The target is a fascin domain-containing protein from Nostocales, and the sequence used may represent a single domain. The binding site comprises several strands and their neighbouring loops.

Target sequence: MVFALGVFFTVGVNNAKAISLQGDNGQYLSRIRRGGIDAIEVAKPNLDPPFTSFDLVKLPDGKVALKADNGQYLSRIRRGGIDSIEAAKPQLDPPFTSFNLVKLPNWKVAFKADNGLYLSRIRRGAIDPVEAAKTDIDVFSQFTLDF

The starting design is a helical minibinder of 72 residues: VAEVKRALEAMNDRALIASYEATHKAYNEFAASVRRNPGAGREQKRRDRETLDTDDQVFVIFFDELMERAGQ

Predicted starting complex, target first:
Amino acid sequence: MVFALGVFFTVGVNNAKAISLQGDNGQYLSRIRRGGIDAIEVAKPNLDPPFTSFDLVKLPDGKVALKADNGQYLSRIRRGGIDSIEAAKPQLDPPFTSFNLVKLPNWKVAFKADNGLYLSRIRRGAIDPVEAAKTDIDVFSQFTLDF
Amino acid sequence: VAEVKRALEAMNDRALIASYEATHKAYNEFAASVRRNPGAGREQKRRDRETLDTDDQVFVIFFDELMERAGQ
């Protein structure tokens, strides 16, 4: 449609959709600030905007980026042998901010990071960080995405 | 399927998102009802499976349309 092209030249970089993501345990992904790091954790039993809200951004190569409430893109960040997902990049920084979104049965999605691993809920003590950790999609790497 | 796609393409963003949410909620309620009746007869299980498969196709159509608009 001609209007779609007009939208691109006036607001194209802002064509994002706000979403929430719910993990296998029914809890929502949220930005959680811990010790100066904005981690993404499966942490909220109910939606808690703005911390559980992400802008889903379609990238030119067909992959997606996710932007948290603090204005920063979710990125794979390697820390001590762990590939954590953090709201850490003020600008897109491919490939670390780029994810392959995979549509699954039962209205689920998975996200594959640049290292070839799927984003997954990982239980570490009392918290459930999201990490790029799974070679194959399992129940912990499947999310419900709502607009 | 082609009729669903045409209908979604005609909606504005607000209507599309509202329809997605309503359809997802209806799917969740239906899927829960199927899980609550594991002793259903063979024909009912077959029809329930066909409904769930159709609903997964509808998910793809909704999701693809919403993603297309996000990339615009």

Binder helices 2 and 3 face the site, where the target presents aromatic Trp107 and Phe147, aliphatic side chains, and charged residues including Lys17, Lys58 and Lys103. All structures and outcomes are computed, not measured. Each variant carries substitutions in the template, the best binder design so far.

## Variant 1

p.Phe59Thr: predicted binding deteriorates versus the template. In helix 3, binder Phe59 rests against target Lys103 and Trp107. The variant cannot be placed reliably, which suggests that small, polar threonine cannot replace the ring's packing.

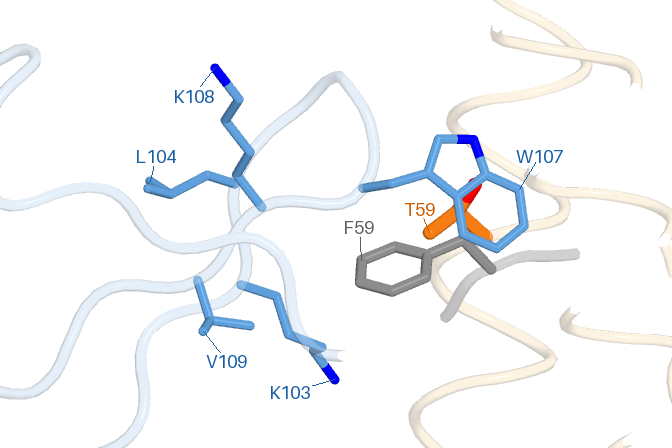
p.Phe59Thr, with the old side chain gray, the new one orange, and target residues including Lys103 and Trp107 blue. Throughout, dashed lines are the polar contacts of just the one model drawn; the text counts only contacts that most of the models share.

## Variant 2

The prediction for p.His24Leu is a neutral change. Leucine at this helix 2 position keeps histidine's contacts with target Trp107 and Thr144 but loses its hydrogen bond to Asp146, which therefore appears dispensable.

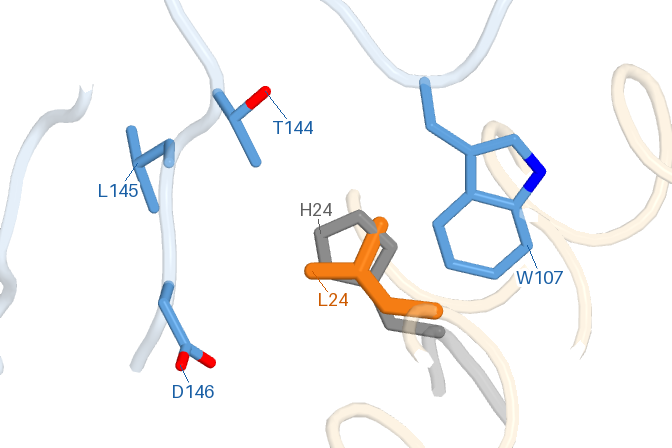
p.His24Leu with target Trp107, Thr144 and Asp146.

## Variant 3

In silico, the affinity of p.Ile17Tyr is on par with the template. Tyrosine in helix 2 retains contact with target Phe147 and also reaches target Lys17, whose salt bridge to binder Asp13 disappears. Gain and loss may cancel.

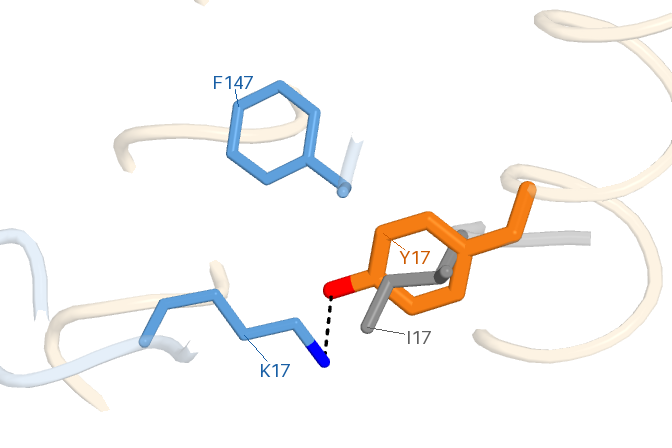
p.Ile17Tyr beside target Lys17 and Phe147.

## Variant 4

The binder with p.Phe63Val is expected to bind far more avidly, and it becomes the template. In helix 3, phenylalanine contacts target Leu101, Lys103, Val109, Leu145 and Phe147, whereas valine keeps only Lys103. Binder Phe59 gains target Lys108 and Val109, and binder Asp13 trades its salt bridge for contact with target Ala16. Binder His24 loses its hydrogen bond, and binder Met67 loses target Leu56.

Despite its wider contacts, the ring may be too bulky here, keeping neighbouring residues from settling against the target.

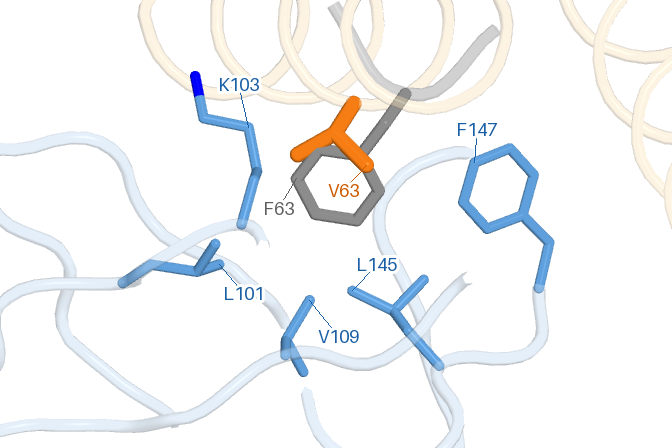
p.Phe63Val with target Leu101, Lys103, Val109, Leu145 and Phe147.

## Variant 5

p.Tyr20Val: modelled binding deteriorates sharply. From helix 2, tyrosine lies against target Trp107 and Phe147 and hydrogen-bonds to the Leu145 backbone. The variant has no dependable binding arrangement, probably because valine lacks both the reach and the hydroxyl.

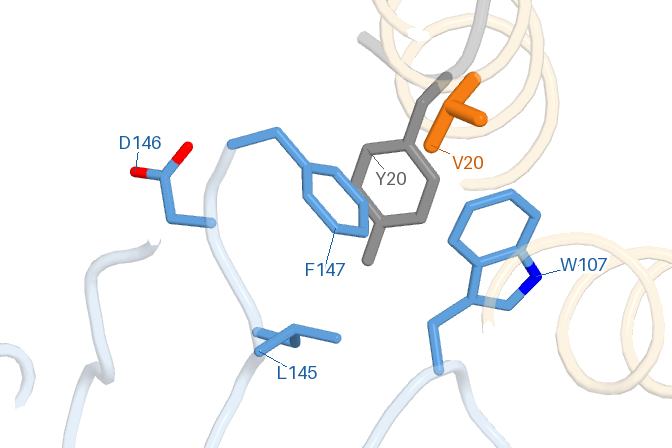
p.Tyr20Val with target Trp107, Leu145 and Phe147.

## Variant 6

For p.Val63Ser, the computed result is a large setback. Valine packs against target Lys103, which serine only grazes. Binder Phe62 loses target Trp107, and binder Leu66 and Ala70 lose target Leu56. A restored salt bridge from binder Asp13 and contact between binder Met67 and target Leu101 do not compensate. Position 63 seems to need a side chain that is both compact and nonpolar.

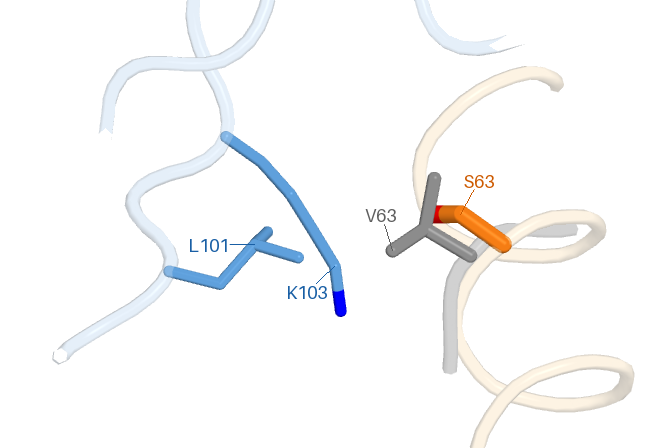
p.Val63Ser near target Leu101 and Lys103.

## Variant 7

The computed affinity of p.His24Phe roughly matches the template. Histidine here contacts only target Trp107. Phenylalanine adds target Thr144, and binder Leu66 reaches target Lys17, but the extra packing brings no evident benefit.

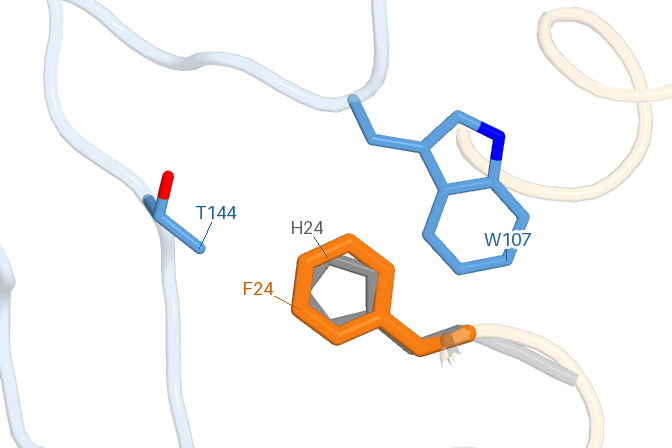
p.His24Phe with target Trp107 and Thr144, the old binder overlaid on the new pose.

## Variant 8

With p.Asp56Ala, the binder is predicted to bind more avidly, and the substitution is carried forward. Alanine in helix 3 keeps contact with target Pro105 but loses aspartate's hydrogen bond to the Asn106 backbone. Binder Tyr27 also loses its hydrogen bond to that residue. A methyl group may suit the proline surface better than a carboxylate, which is costly to strip of water.

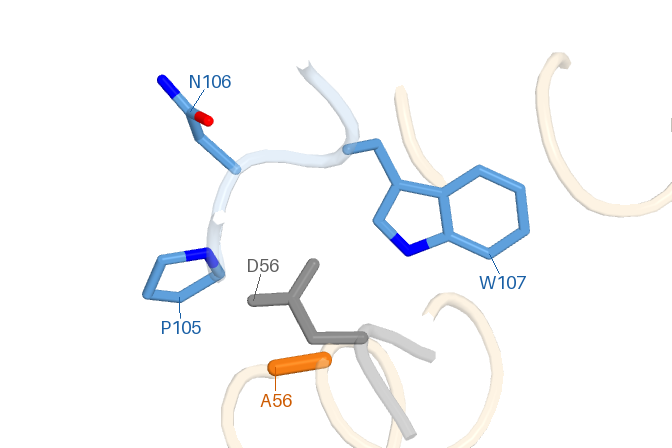
p.Asp56Ala beside target Pro105, Asn106 and Trp107.

## Variant 9

p.Glu68Lys: predicted binding holds steady. The charge reversal in helix 3 replaces a salt bridge to target Lys58 with a marginal contact. The ion pair apparently contributes little, perhaps because water competes for both charges.

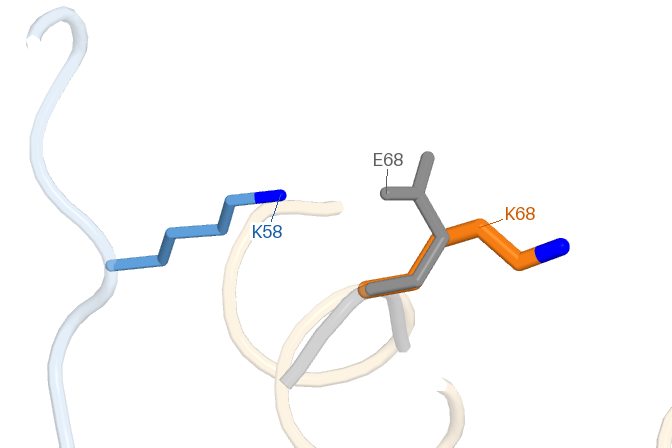
p.Glu68Lys near target Lys58.

## Variant 10

Together, p.Leu66Val and p.Gln72Arg are modelled as a neutral change. Valine in helix 3 keeps target Phe147 and adds Ala16. At the binder's end, glutamine skims target Val13, while arginine finds no lasting partner. Binder Val63 and Met67 gain target Leu145 and Lys58, respectively. The effects of the two substitutions cannot be separated.

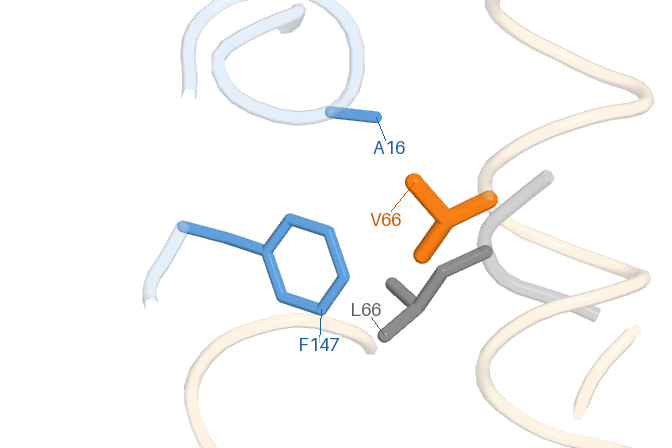
p.Leu66Val with target Ala16 and Phe147.

## Variant 11

In silico, p.Phe62Tyr leaves affinity about level with the template. Either ring in helix 3 lies against target Trp107, and binder Val63 gains target Leu145. The hydroxyl seems tolerated without being useful.

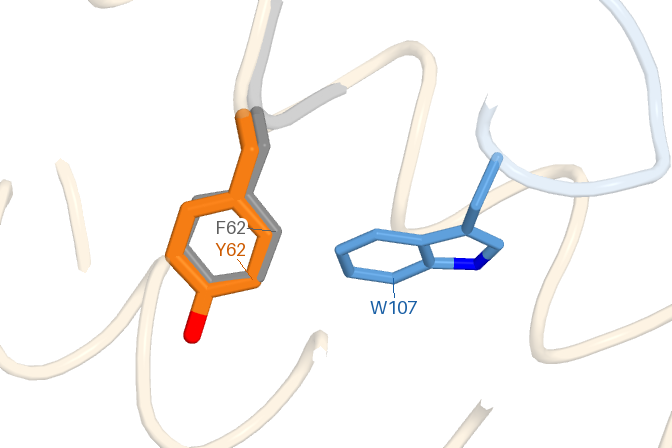
p.Phe62Tyr beside target Trp107.

## Variant 12

The binder with p.Tyr27Asn is expected to bind less avidly than the template. Tyrosine in helix 2 covers target Asn106 and Trp107. Asparagine keeps Trp107 and hydrogen-bonds to it but loses Asn106, suggesting that broad ring packing is worth more than the new bond.

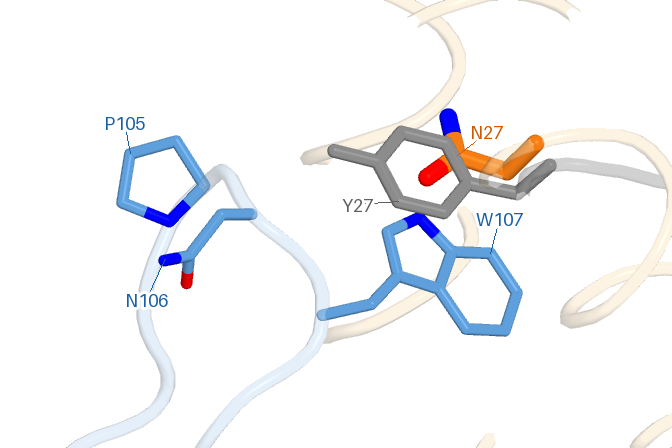
p.Tyr27Asn with target Pro105, Asn106 and Trp107.

## Variant 13

p.Arg69His: modelled binding is essentially unchanged. Arginine in helix 3 brushes target Asn15 and Lys17, and histidine only Lys17, consistent with a peripheral position. The binder shifts, bringing its Val63 against target Leu145 and its Met67 against target Leu56 and Lys58.

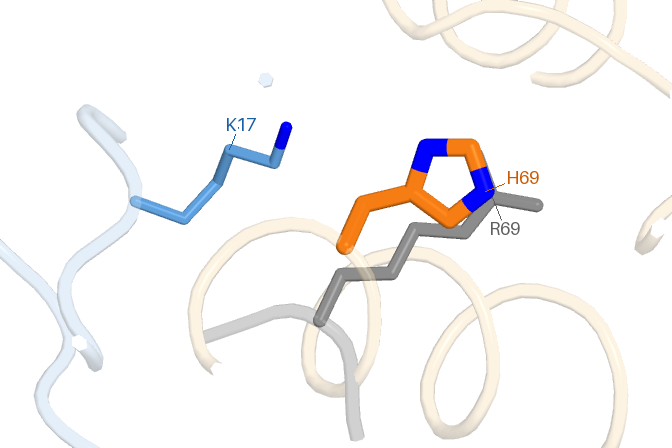
p.Arg69His near target Lys17.

## Variant 14

The prediction for p.Met67Val is an improvement, making this variant the template. Methionine in helix 3 loosely approaches target Leu56, Lys58, Gly62, Val64 and Leu101. Valine packs directly against Lys58, and binder Val63 gains target Leu145. Similar gains occur in neutral variants, so contacts alone do not explain the result. A shorter, less flexible side chain may cost less to immobilize.

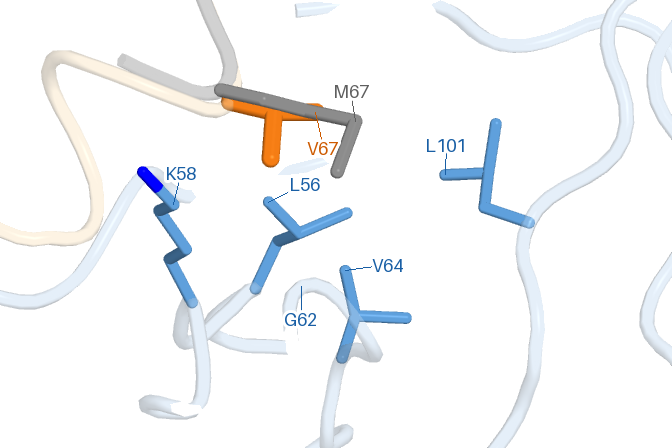
p.Met67Val with target Leu56, Lys58, Gly62, Val64 and Leu101.

## Variant 15

The computed affinity of p.Tyr20His declines relative to the template. Histidine retains target Phe147 but loses Trp107 and the hydrogen bond to Leu145. Binder Val63 exchanges target Leu145 for Leu101, while binder Leu16 and Leu66 gain target Phe147 and Leu56, respectively. Like valine, histidine appears too short to span the surface that tyrosine covers.

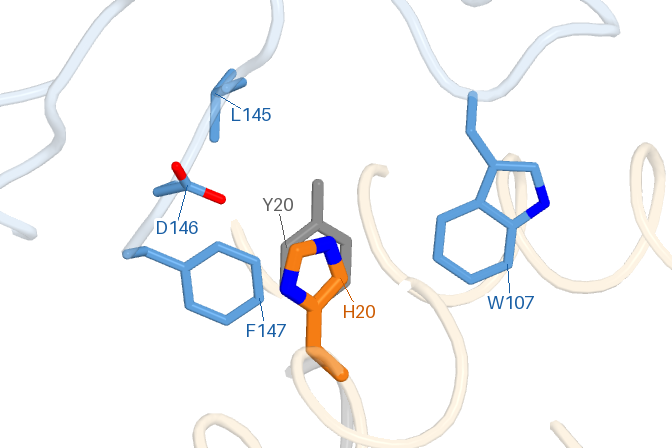
p.Tyr20His with target Trp107, Leu145 and Phe147.

## Variant 16

With p.Asp13Thr and p.Asp55Phe, the binder is predicted to bind more avidly, and both enter the template. In helix 2, threonine replaces the template's salt bridge to target Lys17 with packing against Ala16. In helix 3, phenylalanine preserves a backbone hydrogen bond to target Trp107 and adds packing against it. The binder shifts, and its Phe59 and Glu68 gain packing with target Leu104 and Lys58, respectively. Exchanging charges for nonpolar contact may help, but neither substitution can be credited alone.

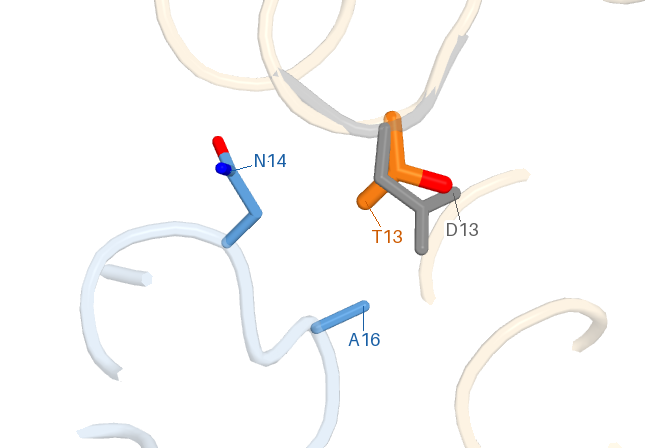
p.Asp13Thr with target Asn14 and Ala16, the old binder overlaid on the new pose.

## Variant 17

p.Arg14Leu: predicted binding holds steady. Arginine in helix 2 touches target Asn14, whereas leucine makes no persistent contact. The binder moves and its Thr13 leaves target Ala16, suggesting that these loop contacts matter little.

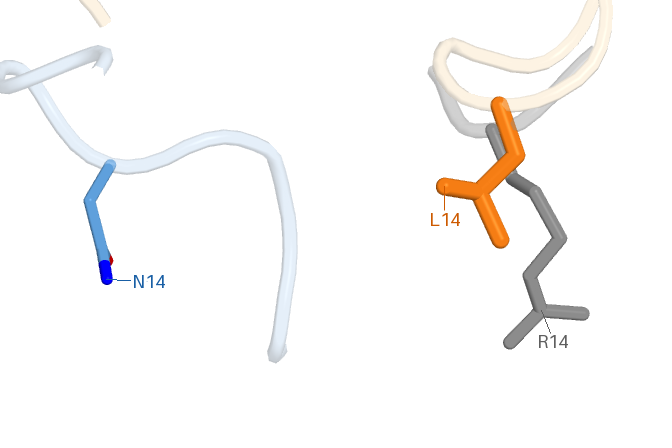
p.Arg14Leu near target Asn14.

## Variant 18

For p.Phe59Leu, the modelled result is a large setback. Phenylalanine spans target Lys103, Leu104, Trp107, Lys108 and Val109, of which leucine keeps only Trp107. The binder shifts, so that its Tyr20 and Thr23 lose target Trp107, its Tyr27 loses target Asn106, and its Glu21 nears the like-charged target Asp146. Binder Ala56 and Val60 gain target Trp107 and Pro105, respectively, without compensating. Taken with the threonine variant, this suggests that the ring positions both helices.

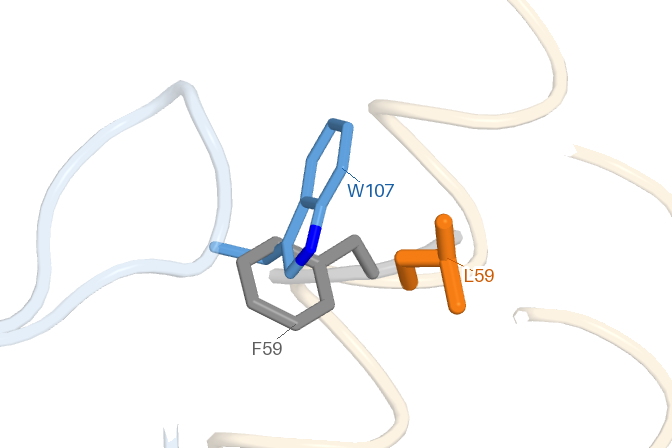
p.Phe59Leu with target Trp107, the old binder overlaid on the new pose.

## Final design

Variant 16 is the best overall, with far better predicted binding than the start. It combines p.Asp13Thr, p.Asp55Phe, p.Asp56Ala, p.Phe63Val and p.Met67Val, and no other substitution is retained.

Final sequence: VAEVKRALEAMNTRALIASYEATHKAYNEFAASVRRNPGAGREQKRRDRETLDTFAQVFVIFVDELVERAGQ

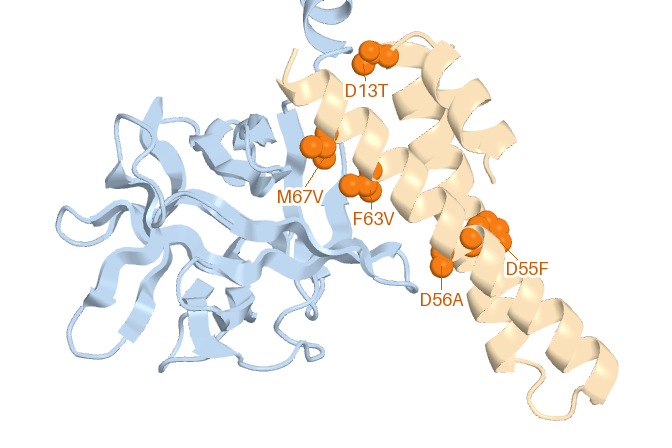
The final complex, with the target pale blue, the binder pale orange, and side chains that differ from the start as orange spheres.

## What the target favors

The predictions favor a binder that surrounds target Trp107 with aromatic side chains. Binder Phe59 and Tyr20 carry the interface, with Tyr20 also reaching target Phe147 and the Leu145 backbone, and binder Tyr27 supports them. Compact nonpolar residues are preferred nearby: alanine at binder position 56 and valine at 63 and 67. Binder Thr13 and Phe55 are favored as a pair, while positions 14, 17, 24, 62, 66, 68, 69 and 72 tolerate the substitutions tried.

The predictions argue against shrinking the aromatic residues at 20, 27 and 59, placing a bulky ring or a small polar residue at 63, and keeping a carboxylate at 56. Extra contacts, hydrogen bonds or salt bridges do not by themselves ensure better predicted binding.